Researcher: The site on ferrous iron transport protein A from Coprothermobacter mixes greasy side chains with acidic and basic ones. How does a binder cover such a surface when burying a charge costs it its water?

The target sequence is: MTGKTETCYSFTVQTLNVHLSDLREGTTAKVRSIVGPKWFRERILELGLLPGITVTVVKKTPLGGPVVVEFLTQRLALSRKEAHWIHVDVLS

The starting 65-residue minibinder is: SHQATVAYLRRLLIIAFRIDSKKIKLRILQEVKDIAREGMKNPQYYNVYKFLLEIAEDKEEEANA

Modeller: It sets helices 1 and 3 against a target helix bearing K38, R41, E42, L45 and E46, and against the adjoining loop with L50 and P51. All structures and binding effects here are computed predictions rather than measurements.

Researcher: Taking the start as the current lead, what does the binder swap R10->I do?

Modeller: It brings a large predicted loss. From helix 1, R10 lies against target L45 and hydrogen-bonds to the backbone of L45 and E46. Isoleucine keeps L45 and reaches target L50, but its side chain cannot donate hydrogen bonds, which probably explains the cost.

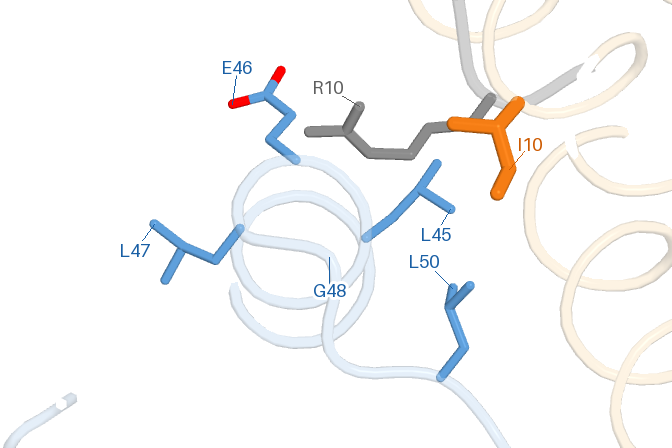
R10->I, with the old side chain gray, the new one orange, and target L45, E46, L47, G48 and L50 blue. Only one of the repeated predictions is pictured each time, with dashes for its possible hydrogen bonds; the text goes by what most predictions agree on, which may be fewer bonds.

Researcher: What about R37->K in helix 2?

Modeller: Predicted binding is about the same. Both side chains are positive, and neither makes a lasting contact with the target.

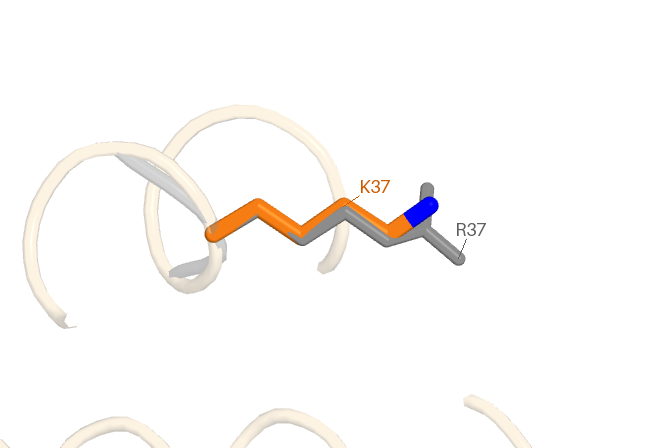
R37->K, with no target residue near enough to draw.

Researcher: And Q3->R in helix 1?

Modeller: The prediction hardly moves. The swap adds a charge, but arginine, like glutamine, finds no stable partner on the target.

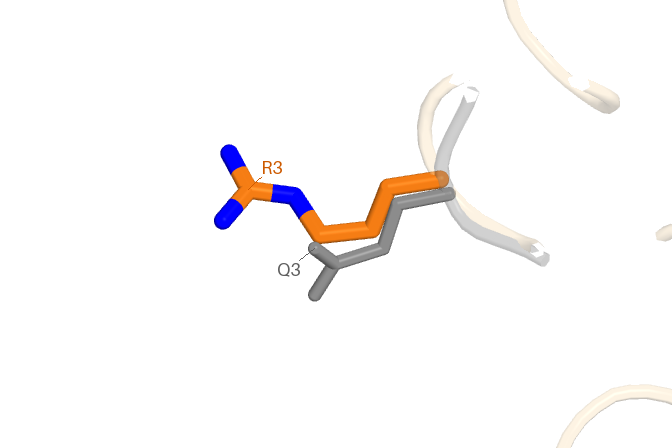
Q3->R, with no target residue in range.

Researcher: How does V48->I in helix 3 fare?

Modeller: This candidate is expected to be a weaker binder. Valine rests on target P51, and isoleucine touches L50 as well. The added contact does not explain the loss.

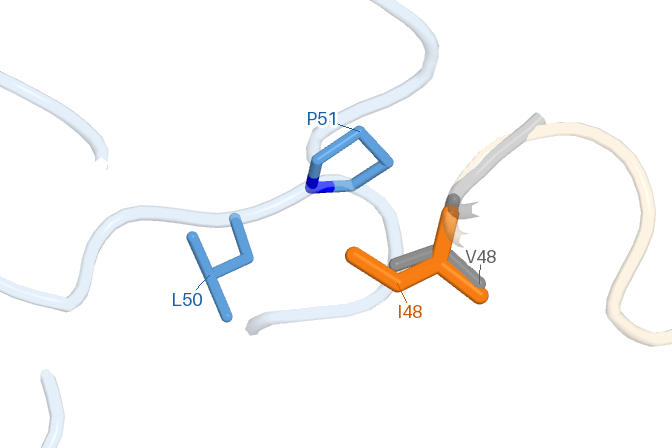
V48->I beside target L50 and P51.

Researcher: And V48->W?

Modeller: That is also a predicted loss. Tryptophan keeps target P51 and extends to G52. Since both larger residues do worse, the space beside this loop may suit a compact side chain.

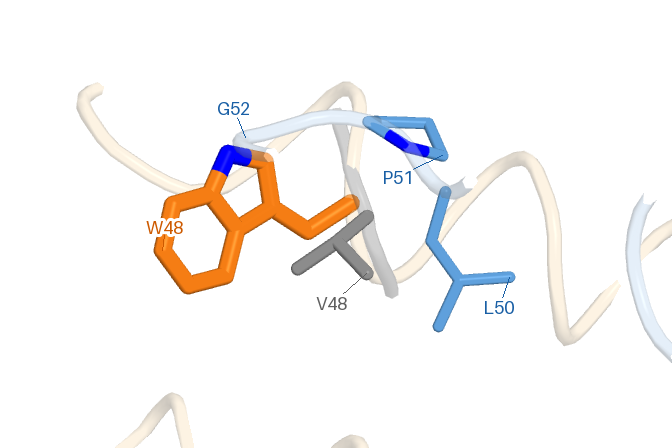
V48->W beside target L50, P51 and G52.

Researcher: What happens with I14->H in helix 1?

Modeller: The predicted loss is large. Isoleucine leans on target E46, whereas histidine hydrogen-bonds to it. Binder R18 gains a salt bridge to E46 and binder V48 meets target L50, while binder I55 leaves target R41. The new polar links apparently cannot replace the nonpolar fit, even beside an acid.

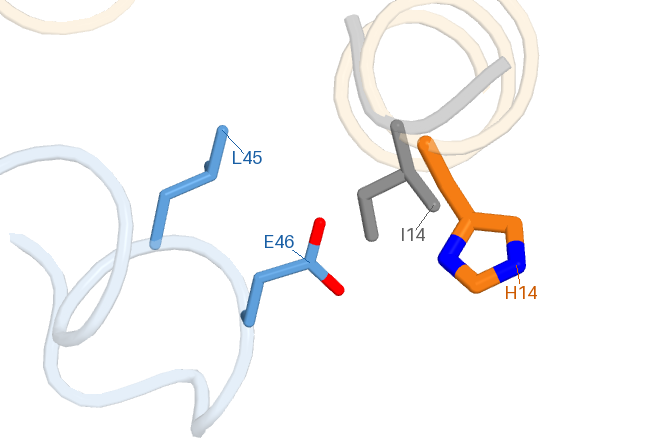
I14->H near target L45 and E46.

Researcher: What about I55->S in helix 3?

Modeller: It is expected to be a much weaker binder. Isoleucine covers target R41 and L45, but small, polar serine only grazes L45. Binder V48 picks up target L50 and binder E61 pairs with target K38, yet the lost hydrophobic cover seems to matter more.

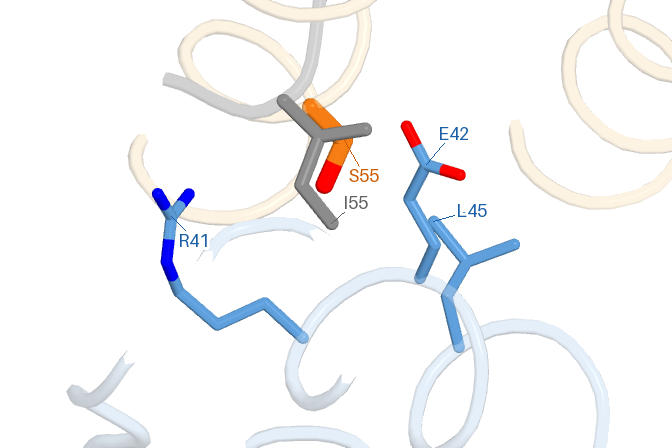
I55->S near target R41, E42 and L45.

Researcher: And F51->L, on the same helix?

Modeller: A predicted loss follows. The phenylalanine ring spans target I34, R41, L45, L50 and P51, and leucine lets go of L45 and L50. Binder N47 and V48 gain contacts with target P51 and L50 respectively, and binder E54 forms a salt bridge with target R41. Even so, leucine is probably too small to stand in for the ring.

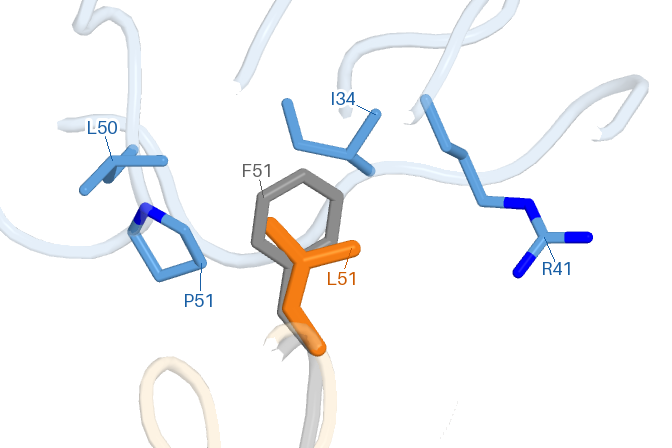
F51->L, with the old binder laid onto the new pose, beside target I34, R41, L50 and P51.

Researcher: What does R10->Y do?

Modeller: It gives a large predicted loss. Tyrosine touches target L45 and G48 and keeps the hydrogen bond to E46's backbone, but drops the one to L45's. New salt bridges from binder E54 and E61 to target R41 and K38, and contact between binder I55 and target E42, do not compensate. Both swaps here suggest that arginine's ability to donate to neighbouring carbonyls at once matters.

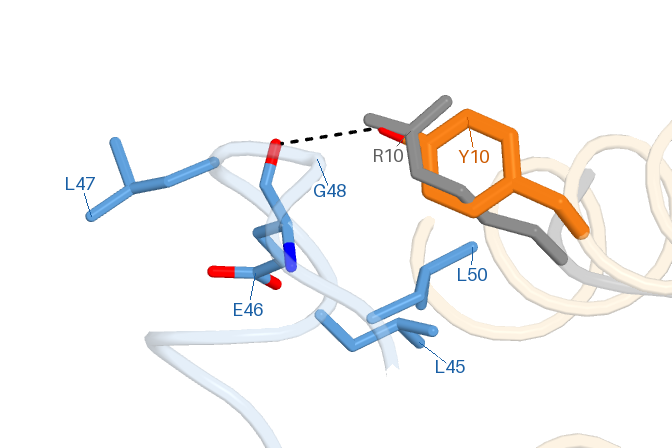
R10->Y beside target L45, E46, L47, G48 and L50.

Researcher: How about I19->V, in a binder loop?

Modeller: This is a predicted gain, and the candidate becomes the current lead. Neither isoleucine nor the smaller valine holds on to the target, so the contacts offer no explanation.

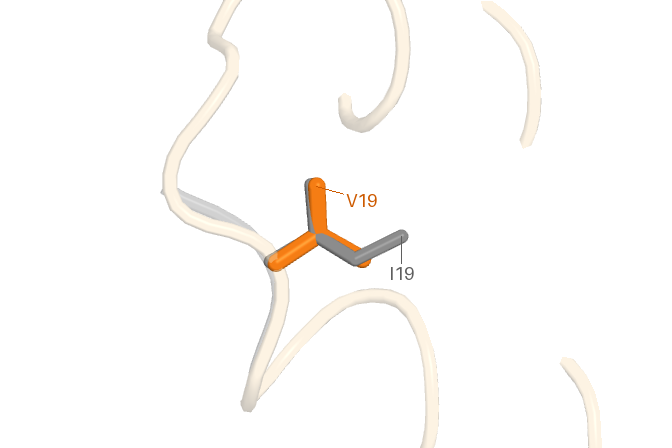
I19->V, with the old binder laid onto the new pose and no target residue close enough to draw.

Researcher: And D20->K, next door?

Modeller: It is expected to be a much stronger binder, so the current lead now carries both V19 and K20. Neither aspartate nor lysine steadily touches the target. Reversing the charge might favor the loop's shape or longer-range attraction to the target's acids, but that is conjecture.

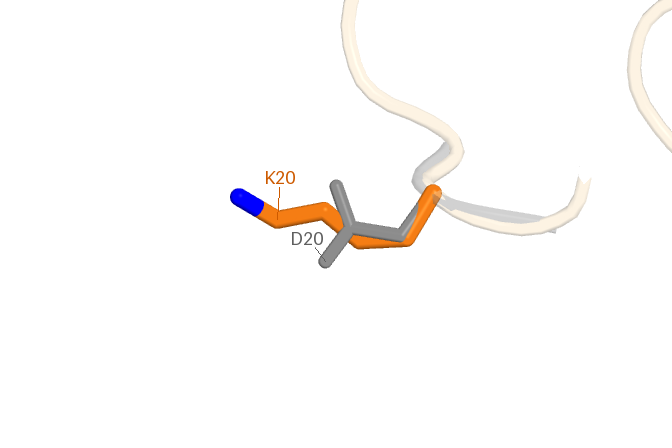
D20->K, with no target residue near enough to show.

Researcher: Against that lead, what does F17->N in helix 1 do?

Modeller: The result is a predicted loss. Phenylalanine lies across target E42, L45 and E46, while asparagine only brushes the two glutamates. Binder R10 also loses a contact that the current lead makes with target G48, and binder I55 loses target R41. A short polar group probably covers this stretch poorly.

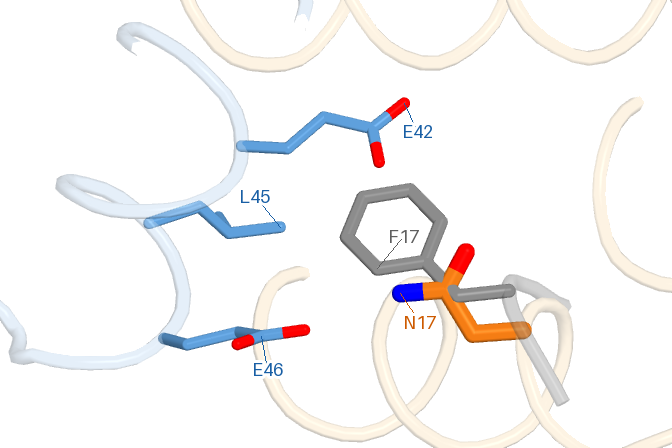
F17->N facing target E42, L45 and E46.

Researcher: And F17->L?

Modeller: Predicted binding stays level, so the current lead keeps F17. Leucine still rests on target E42 and E46. It gives up L45, which binder I14 now touches, and binder F51 reaches target I44. Nonpolar bulk against the glutamates' carbon stems seems sufficient, with or without a ring.

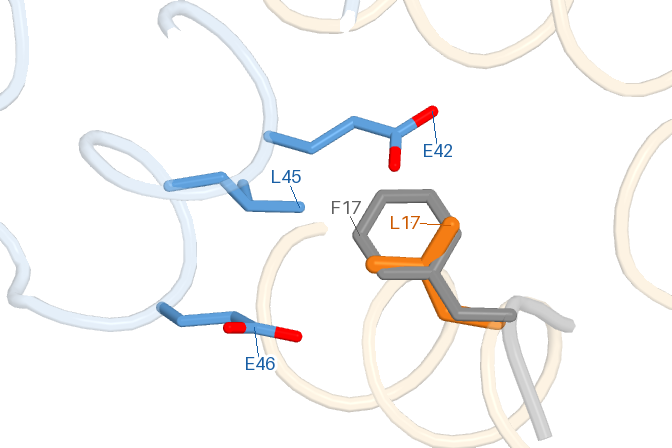
F17->L facing target E42, L45 and E46.

Researcher: What about D58->P in helix 3?

Modeller: A weaker binder is expected. Aspartate sits against target K38 and forms a salt bridge with R41, whereas proline just skims K38. The backbones of binder I55 and E57 now hydrogen-bond to K38, but the bridge from binder K59 to target E42 goes. Lost charge pairs and proline's tendency to disrupt helices could both contribute.

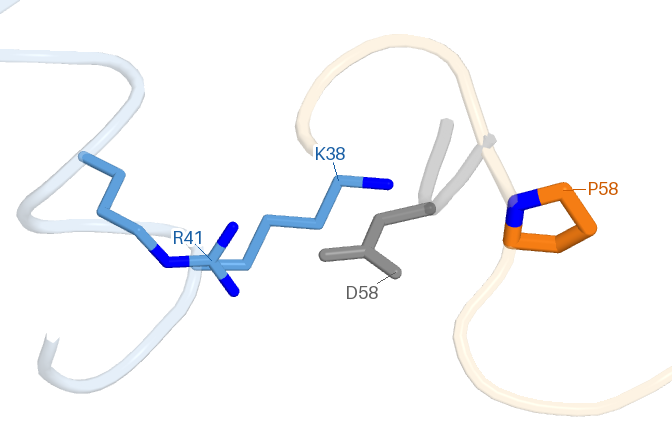
D58->P near target K38 and R41.

Researcher: How does F51->R fare?

Modeller: It comes with a large predicted loss. The candidate has no reliable modelled placement, so its contacts cannot be described. Plausibly, a positive charge is ill suited to the ring's largely nonpolar seat beside target R41.

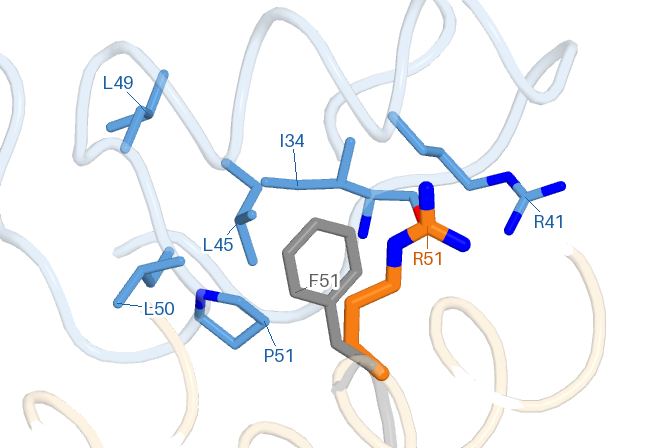
F51->R, with the variant laid onto the earlier design's pose, among target I34, R41, L45, L49, L50 and P51.

Researcher: And N47->D in helix 3?

Modeller: There is essentially no predicted change. Asparagine hydrogen-bonds to the backbone of target R32, while aspartate makes only glancing contact with R32 and P51. That bond appears dispensable, though the current lead retains N47.

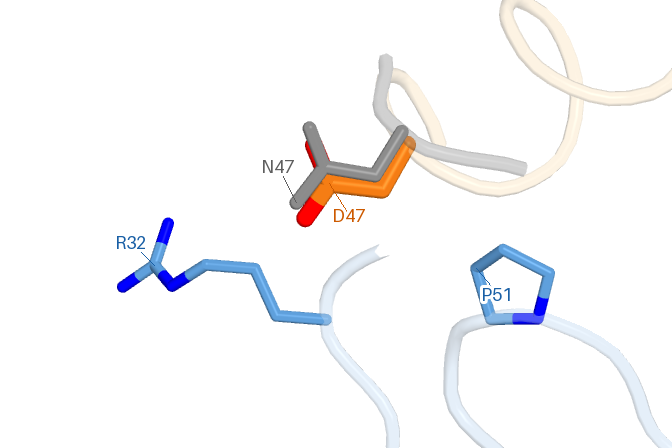
N47->D near target R32 and P51.

Researcher: What does L52->M do, on that helix?

Modeller: It is expected to bind about as well, and is not kept. Leucine scarcely reaches target L45, and methionine settles against L45 and L50. The cost of ordering a flexible side chain may offset the extra contact.

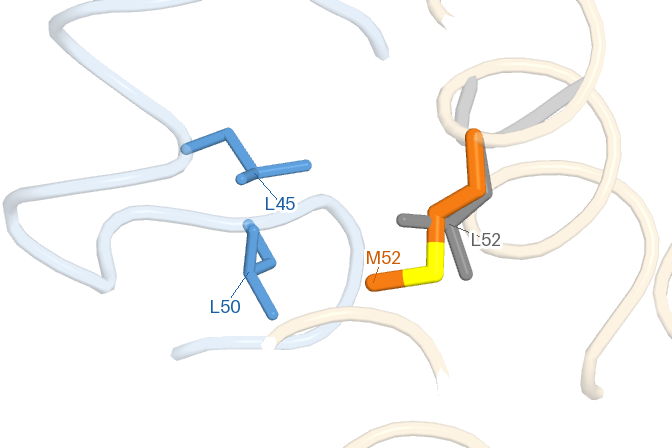
L52->M beside target L45 and L50.

Researcher: And R18->K in helix 1?

Modeller: The prediction is much the same, and the current lead stands. Arginine only grazes target E46 and lysine has no persistent contact, so there is probably little to lose.

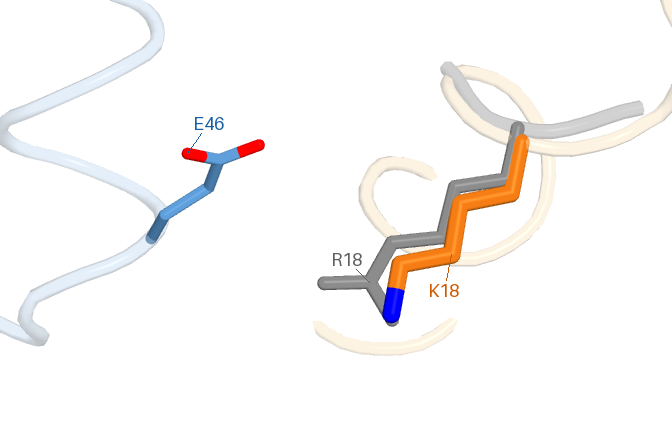
R18->K near target E46.

Researcher: Which design is best overall?

Modeller: The one carrying I19->V and D20->K. It has a confidently modelled interface and a large predicted gain over the start.

Its sequence is: SHQATVAYLRRLLIIAFRVKSKKIKLRILQEVKDIAREGMKNPQYYNVYKFLLEIAEDKEEEANA

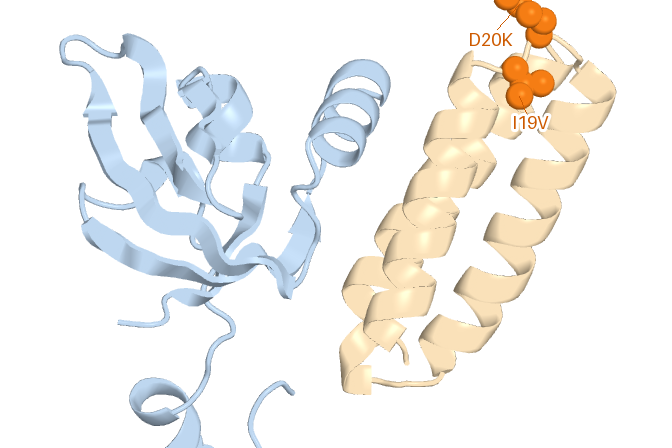
The whole final complex, with the target pale blue, the binder pale orange, and the side chains from I19->V and D20->K as orange spheres.

Researcher: So what does this target want from a binder?

Modeller: The predictions favor nonpolar cover around target L45, edged with polar links. On binder helix 1, that means arginine at 10 for the target backbone, isoleucine at 14, and phenylalanine or leucine at 17. On helix 3, it means compact valine at 48, phenylalanine at 51, isoleucine at 55, and aspartate rather than proline at 58, opposite target R41. In the binder loop they favor valine at 19 and lysine at 20, although neither has a steady target contact.

They disfavor polar or charged replacements at binder positions 14, 17, 51 and 55, a smaller side chain at 51, extra bulk at 48, and trading R10's hydrogen bonds for nonpolar contact.